# Nanobody substitutions against a methylated-DNA--protein-cysteine methyltransferase

Target, from the Patescibacteria group (possibly a single domain): MPRKNKEETRVGFRQLVEEAVRQIPKGQTRSYKEVATMVGCPKGARAVARIMANNYDLSVPCHRVIKSDGRLGGYNRGGERKKREILLAEGWVPGN

Starting nanobody: QVQLVESGGGLAQAGGSLRLSCAASGRTSSIEAMAWFRQPPGKEREFVAAGEWGGSSTYYADSVKGRFTISRDNAKNTVYLQMNSLKPEDTAVYYCAAIVPNPDDDDDYYFYWGQGTQVTVSS

Structure prediction before any mutation:
């Protein structure tokens, strides 16, 4: 494949996921599967999780993306405990 | 590979409408979703809309919600972007993209891009 096409391929899906995540309101969460479904790729929950795990851009609120069973999952900036603290400070209610 | 051909671009006045088409050919059975992106003059390419290939799920950028609609004709392997209530800010080259899972990496997707179609909205 041409080099331009390969670079655009990697940027395109990440960009799509990041935009979807930026739209999650403060105090709310979405599952990895819900984000994947939002962007039209319902089988892509693992790809979404990978993008969130590697995100260090503060404008993308990756702490608002959790597992579909309601468990928080990991957070690359302080683990699950830190993720919970941030969500609670944003007004999140566990179990919603 | 997947090949994409956009059409339907052109000149419109503010408040007007245009309908873009994107015909897919090649290995279209591997497509999971189709998307529209745009590149305004002097700006980076930005997301516009996406739709699930095998279902009815759709997703829009906030700037176009309520004005633009993505739709699909299964028999023609074609996705559409209906653009209503056009604004000068919608002026851009519009690109269609086909989103295909990477068969060698479950955590990765390929985007196949069309060549783009120009949309110009005058005030």
């Amino acid at each position: 494949m041409p080099r331009k096409n390969k670079e655009e391929t990697r940027v395109g899906f990440r960009q799509l996921v990041e935009e979807a995540v930026r739209q999650i309101p403060k105090g709310q969460t979405r599952s990895y599967k819900e984000v994947a479904t939002m962007v039209g790729c319902p089988k892509g929950a693992r790809a979404v999780a990978r993008i969130m795990a590697n995100n260090y851009d503060l404008s993308v609120p990756c702490h608002r993306v959790i597992k579909s069973d309601g468990r928080l999952g990991g957070y690359n900036r302080g683990g699950e405990r830190k993720k919970r603290e941030i969500l609670l400070a944003e007004g999140w209610v566990p179990g919603n | 590979q997947v090949q994409l051909v956009e059409s339907g671009g052109g000149l419109a006045q503010a408040g007007g409408s245009l309908r873009l088409s994107c015909a897919a050919s090649g290995r279209t059975s591997s497509i999971e979703a189709m998307a529209w992106f745009r590149q305004p003059p002097g700006k980076e390419r930005e997301f516009v809309a996406a739709g699930e290939w095998g279902g009815s799920s759709t997703y829009y950028a906030d700037s176009v919600k309520g004005r633009f609609t993505i739709s699909r004709d299964n028999a023609k392997n074609t996705v559409y972007l209906q653009m209503n209530s056009l604004k000068p800010e919608d002026t851009a080259v519009y690109y269609c993209a086909a989103i295909v899972p990477n068969p060698d990496d479950d955590d990765d997707y390929y985007f196949y891009w069309g060549q783009g179609t120009q949309v110009t909205v005058s005030s």

The site comprised target Phe13 and Leu16, a loop around Cys41, and a helix bearing Ala47 and Arg50. In the binder's CDR3, Ile99, Tyr109 and Phe111 covered the hydrophobic portion, while Asp105 and Asp107 met target Arg50. Numbering is sequential along each chain and follows no antibody scheme. All structures and outcomes were predicted rather than measured, and real binding may differ.

## The CDR loops and the Phe13 patch

Binding was modelled for Y59S, D106T and Y112M together, which hurt it relative to the starting design. Binder Tyr59 in CDR2 and Asp106 and Tyr112 in CDR3 had made no consistent contact with the target, and the mutant could not be placed reliably. The contacts did not explain the loss.

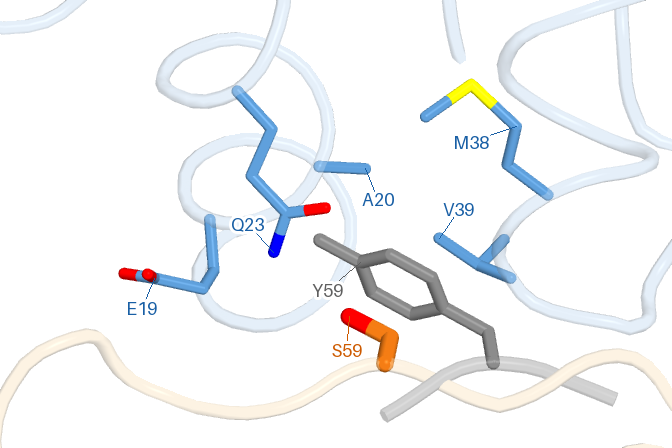
Y59S near target Glu19, Gln23 and Met38, with the old side chain in gray, the new one in orange and target residues in blue. Dashes in these pictures mark polar contacts in a single prediction; a bond that most other predictions lack is treated as absent in the text.

The S57K, D108E, Y112F mutant was predicted to bind less tightly than the starting design. It added a positive charge to CDR2 and made conservative changes in CDR3, all at positions lacking stable target contacts. Its binding mode was uncertain, leaving the cause unclear.

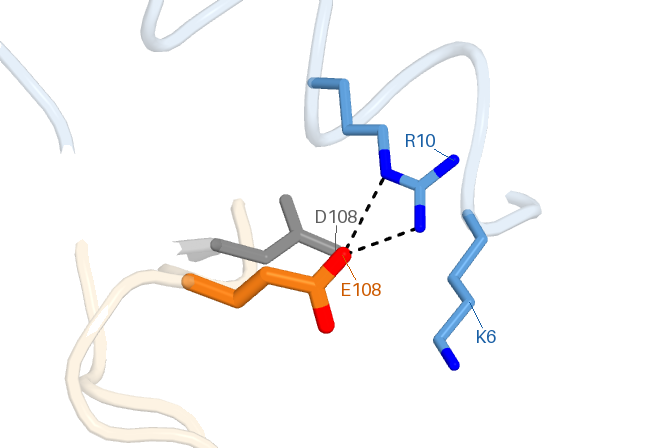
D108E with target Lys6 and Arg10.

Carrying A33W, G51Y and Y109R, the binder was computed to bind worse than the starting design. Binder Tyr109 had rested against target Phe13 and Cys41, Ala33 in CDR1 had grazed target Gly40, and Gly51 in CDR2 had no regular partner. No dependable complex emerged, and either the added bulk or the lost aromatic packing could have been responsible.

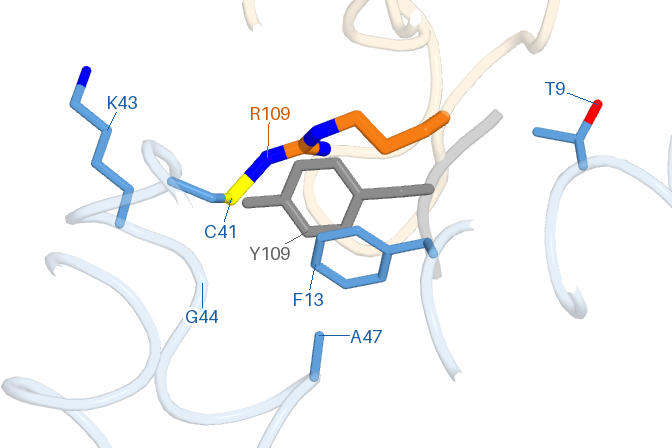
Y109R with target Phe13, Cys41 and Ala47.

Introduced into the starting design, I99Y, D106P and F111I produced a predicted gain in binding and were carried forward. Binder Ile99 had packed only against target Cys41, whereas Tyr99 also reached Phe13 and Gly40 and hydrogen-bonded to the Val39 backbone. Binder Ile111 lay against target Gly12 and Phe13 instead of Phe13 and Leu16, and Pro106 made no lasting contact.

The binder also shifted, bringing its framework residues Phe37, Gln39 and Arg45 to target Leu16, Thr9 and Glu8, respectively. This wider footprint may have helped, but no single substitution could be credited.

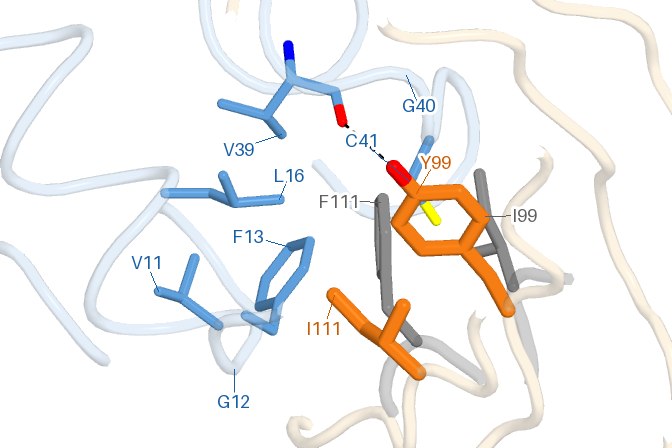
F111I and I99Y with target Gly12, Phe13, Val39 and Cys41, the old binder superimposed on the new pose.

## The Gly40 loop

A33S, M34I and G54S were expected to improve binding, and this mutant became the best design so far. Where binder Ala33 had only brushed target Gly40, Ser33 hydrogen-bonded to its backbone. Glycine leaves the main chain accessible, which plausibly suited a small hydroxyl group. Binder Ile34 and Ser54 had no steady partners, although indirect effects remained possible. Elsewhere, binder Asp107 gained a salt bridge to target Arg46, and binder Trp113 settled against target Leu16.

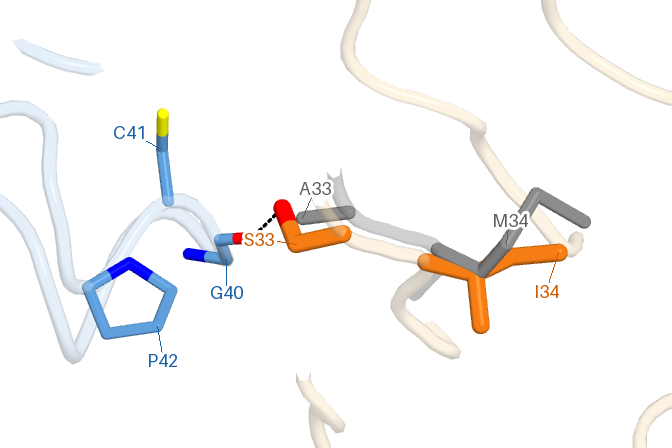
A33S and M34I with target Gly40, Cys41 and Pro42.

With Y99S, D104R and Y110D added, the binder was predicted to attach more firmly, and all three were retained. Binder Ser99 gave up the tyrosine's reach to target Phe13 and Leu16 but still touched Cys41, and its hydrogen bond went to the backbone of Gly40 instead of Val39. Arg104 and Asp110 in CDR3 made no persistent contact.

Binder Ser33 gained target Pro42, and binder Phe47 moved from target Gly40 to Thr37, while binder Phe37 and Ala50 lost their packing on Leu16 and Gly40, respectively. The smaller residue at position 99 may have let the target loop seat more favorably.

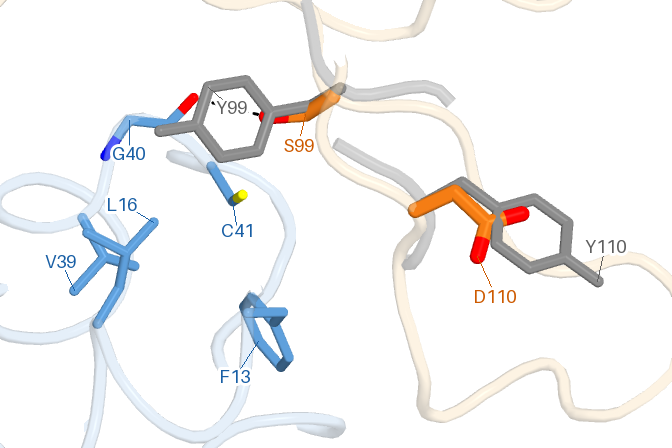
Y99S and Y110D with target Phe13, Val39, Gly40 and Cys41.

Binding was evaluated for S99R, V100R and D110E, which greatly hurt the prediction relative to the best design so far. Of these CDR3 residues, only Ser99 had engaged the target, at Gly40 and Cys41. Arginine may have been too long for that space, although no trustworthy pose was available to show it.

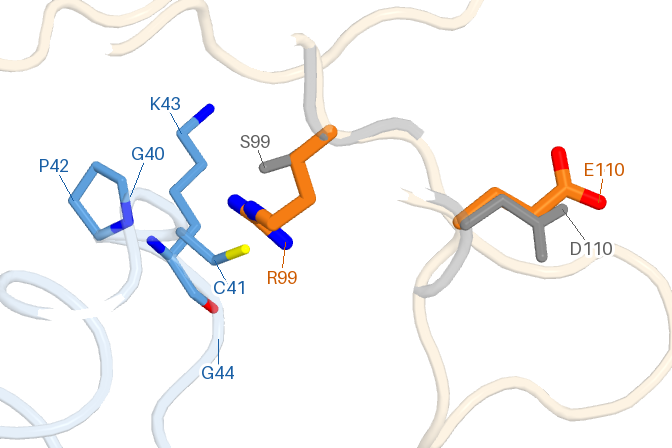
S99R and D110E overlaid on the earlier design's pose, with target Gly40, Cys41 and Lys43.

The modelled complex with the E32D, S99I, I111L mutant was much less tight than that of the best design so far. Binder Ile99 touched target Gly40 and Cys41 but had no hydroxyl for the backbone hydrogen bond. Binder Leu111 kept target Phe13 and Leu16 but lost Gly12, and binder Ser33 and Ala35 lost packing against the Gly40 loop. A new salt bridge from binder Asp32 to target Lys43 and added framework contact with Leu16 evidently did not compensate.

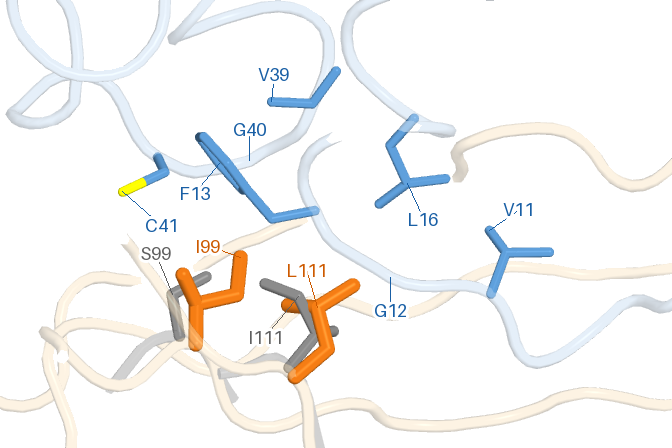
I111L and S99I with target Gly12, Phe13, Leu16 and Gly40.

## The Arg46 helix and adjoining surfaces

Carrying A50E, S99G and D107Y, the binder was predicted to bind far worse than the best design so far. The substitutions removed the Ser99 hydroxyl and the Asp107 carboxylate, which had paired with target Arg46 and Arg50. They also put a charge where binder Ala50 had skimmed target Gly40 and Pro42. Each was a plausible cost, but the mutant's position could not be established.

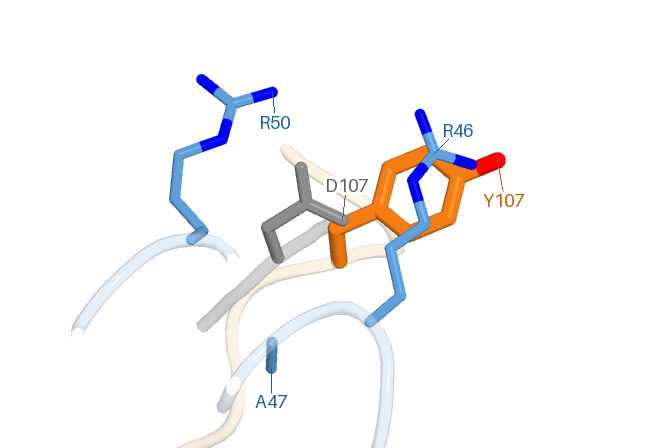
D107Y overlaid on the earlier design's pose, with target Arg46, Ala47 and Arg50.

Introduced into the best design so far, A35G, D108N and Y109R produced a large loss in computed binding. Binder Tyr109 had fitted among target Phe13, Cys41, Gly44 and Ala47. Arg109 kept only Phe13 of these, though it hydrogen-bonded to the target Lys43 backbone. Binder Gly35 lost the alanine's contact with target Gly40, and position 108 remained marginal. Poorer filling of this largely nonpolar surface was a likely explanation.

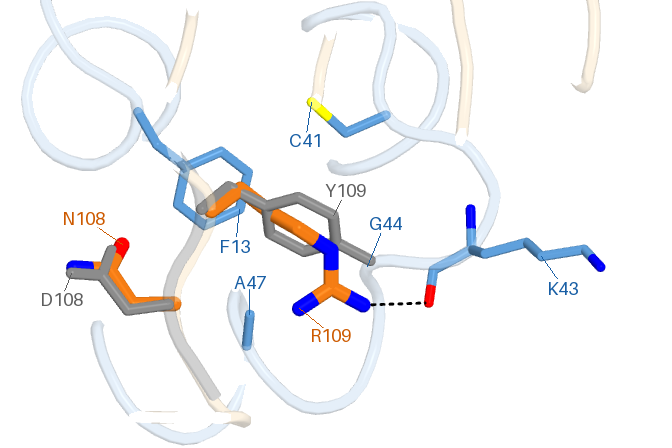
Y109R and D108N with target Phe13, Cys41, Lys43 and Ala47.

Y59L, Y109N and I111R were expected to weaken binding severely compared with the best design so far. In that design, binder Tyr59 lay on target Thr37 and Pro42, while Tyr109 and Ile111 shared target Phe13. No reliable arrangement was found for the mutant. Polar and charged side chains probably made poor partners for the Phe13 patch.

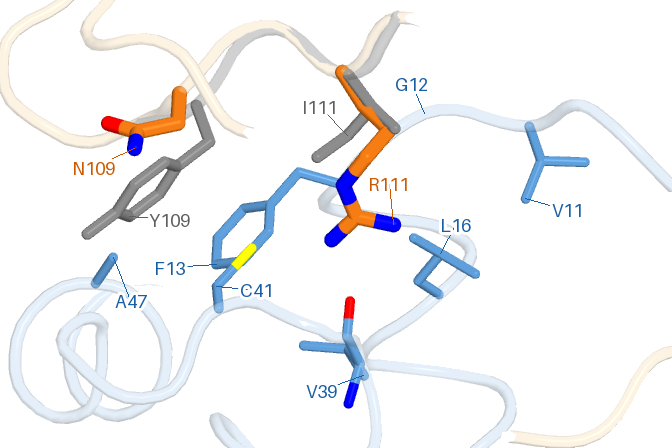
I111R and Y109N overlaid on the earlier design's pose, with target Phe13, Leu16 and Cys41.

With A50L, D107K and Y109L, the binder was predicted to attach far less firmly than the best design so far. Lysine at binder position 107 would face like charges on target Arg46 and Arg50. The leucines added bulk beside the Gly40 loop and replaced the ring that had met target Phe13. Repulsion and poor fit were reasonable inferences, although the pose was unresolved.

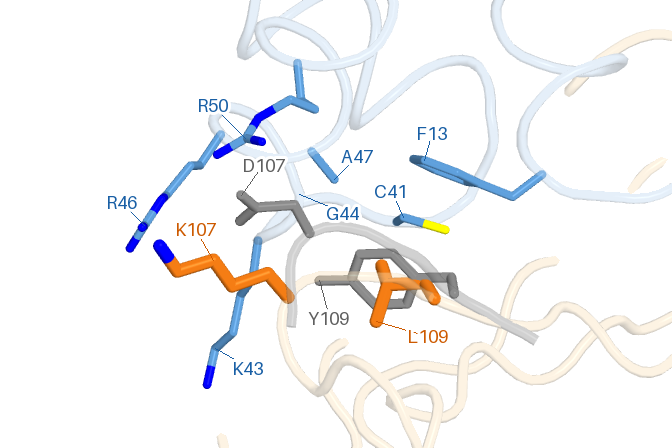
Y109L and D107K overlaid on the earlier design's pose, with target Phe13, Arg46 and Arg50.

## The rim at Thr37, Pro42 and Lys43

Binding was modelled for A50G, S54R and Y59T, which reduced it relative to the best design so far. In CDR2, Thr59 retained target Thr37 but no longer reached Pro42, and neither Gly50 nor Arg54 held a contact. Binder Ala35, Phe47 and Glu52 lost target Gly40, Thr37 and Lys43, respectively, while the framework gained packing on Leu16. Aromatic rings stack well on proline, so losing Tyr59 may have loosened this edge.

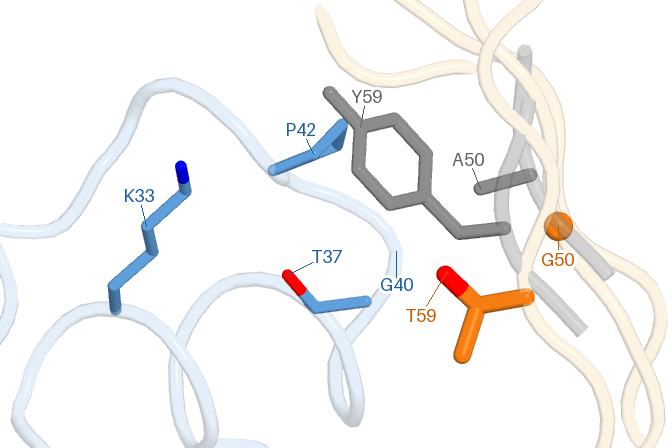
Y59T and A50G with target Thr37, Gly40 and Pro42.

The S29F, E32D, S99K mutant was computed to bind much less tightly than the best design so far. In CDR1, Ser29 had no stable partner and Glu32 had leaned on target Lys43. The mutant could not be positioned with confidence. As with arginine, lysine at binder position 99 may have fitted poorly against target Gly40.

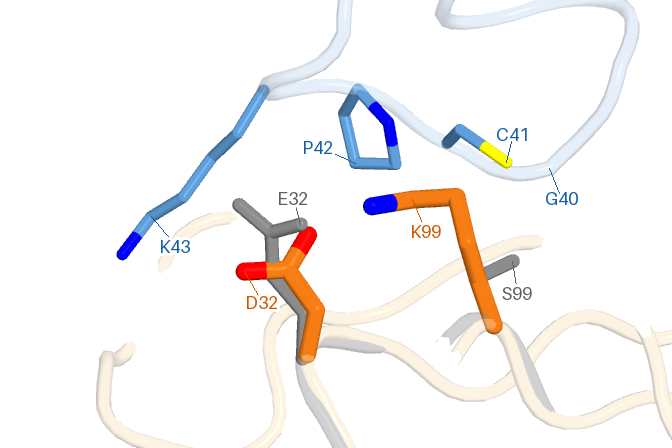
S99K and E32D overlaid on the earlier design's pose, with target Gly40, Cys41 and Lys43.

## CDR3 between Phe13 and Arg50

Carrying D107E, D108Q and Y109K, the binder was predicted to bind worse than the best design so far. Binder Glu107 kept the salt bridge to target Arg46 but lost Arg50, which Gln108 only grazed. Binder Lys109 reached target Phe13 and Ala47 but not Cys41 or Gly44. Side-chain shape therefore seemed to matter as well as charge.

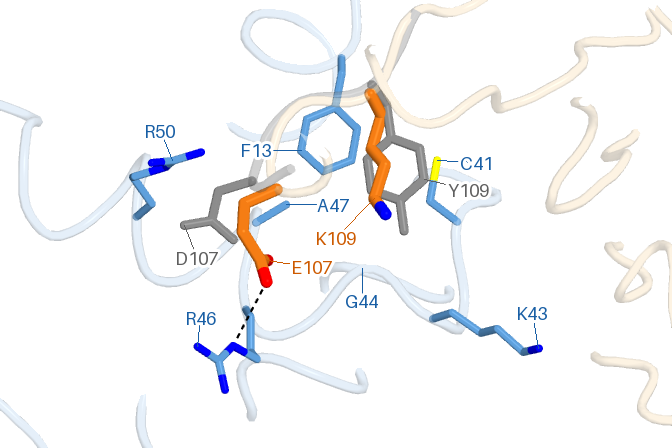
Y109K and D107E with target Phe13, Cys41, Arg46 and Arg50.

Introduced into the best design so far, S99N, D107E and Y109N produced a large predicted loss in binding. The binder adopted a different pose, with its Asn99 hydrogen-bonded to target Asn54 and the Ala53 backbone, its Glu107 against target Tyr32, and its Asn109 against Ala53. Altering the contacts with the Gly40 loop, the arginines and Phe13 together probably destabilized the original arrangement.

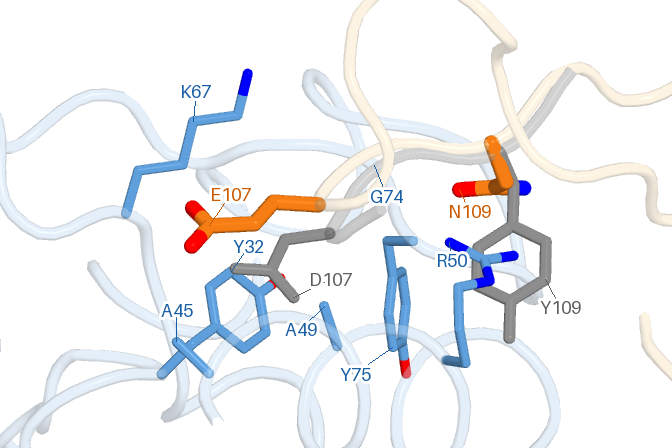
D107E and Y109N with target Tyr32, Ala49 and Arg50, the old binder superimposed on the new pose.

E52Q, D107Y and I111F were expected to weaken binding relative to the best design so far. Binder Tyr107 still lay along target Arg46 and Arg50 and made a backbone hydrogen bond to the latter, but could form no salt bridges. Binder Phe111 lost target Gly12, while Gln52 stayed on target Lys43. Binder Ser33 also released target Gly40 and Pro42, so the cost may have been shared between CDR1 and CDR3.

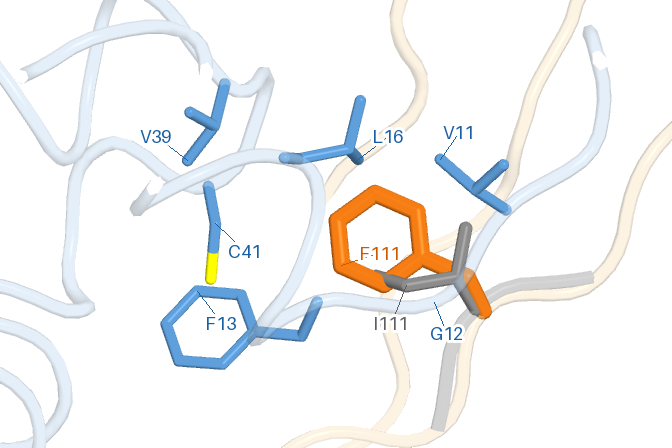
I111F with target Gly12, Phe13 and Leu16.

## The complete interface

The best design overall arose from the Y99S, D104R, Y110D mutant and was predicted to bind far better than the starting nanobody. It differed from the start by A33S, M34I, G54S, I99S, D104R, D106P, Y110D and F111I.

Final sequence: QVQLVESGGGLAQAGGSLRLSCAASGRTSSIESIAWFRQPPGKEREFVAAGEWSGSSTYYADSVKGRFTISRDNAKNTVYLQMNSLKPEDTAVYYCAASVPNPRDPDDYDIYWGQGTQVTVSS

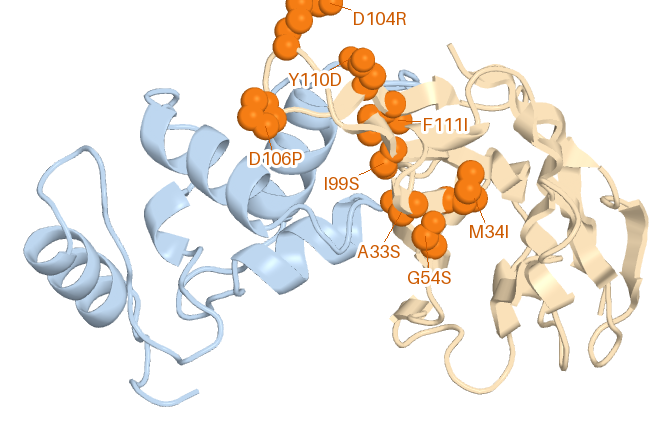
The final complex, with the target in pale blue, the binder in pale orange and side chains that differ from the start as orange spheres.

The predictions favored small hydroxyl side chains at binder positions 33 and 99, hydrogen-bonded to the target Gly40 backbone, with Ala35 packed alongside. They favored an aromatic Tyr109 and a branched, nonpolar Ile111 over the target's Phe13 patch, a short acidic Asp107 against target Arg46 and Arg50, and Tyr59 on target Thr37 and Pro42. Binder Glu32 and Glu52 flanked target Lys43, and framework residues Phe37, Arg45, Phe47, Tyr95 and Trp113 completed the surface.

Because substitutions always came in groups, these individual preferences remained inferences. On that basis, the predictions argued against replacing Ser99, removing or reversing the charge at position 107, giving up the rings at positions 59 and 109, or presenting charged side chains to the Phe13 patch.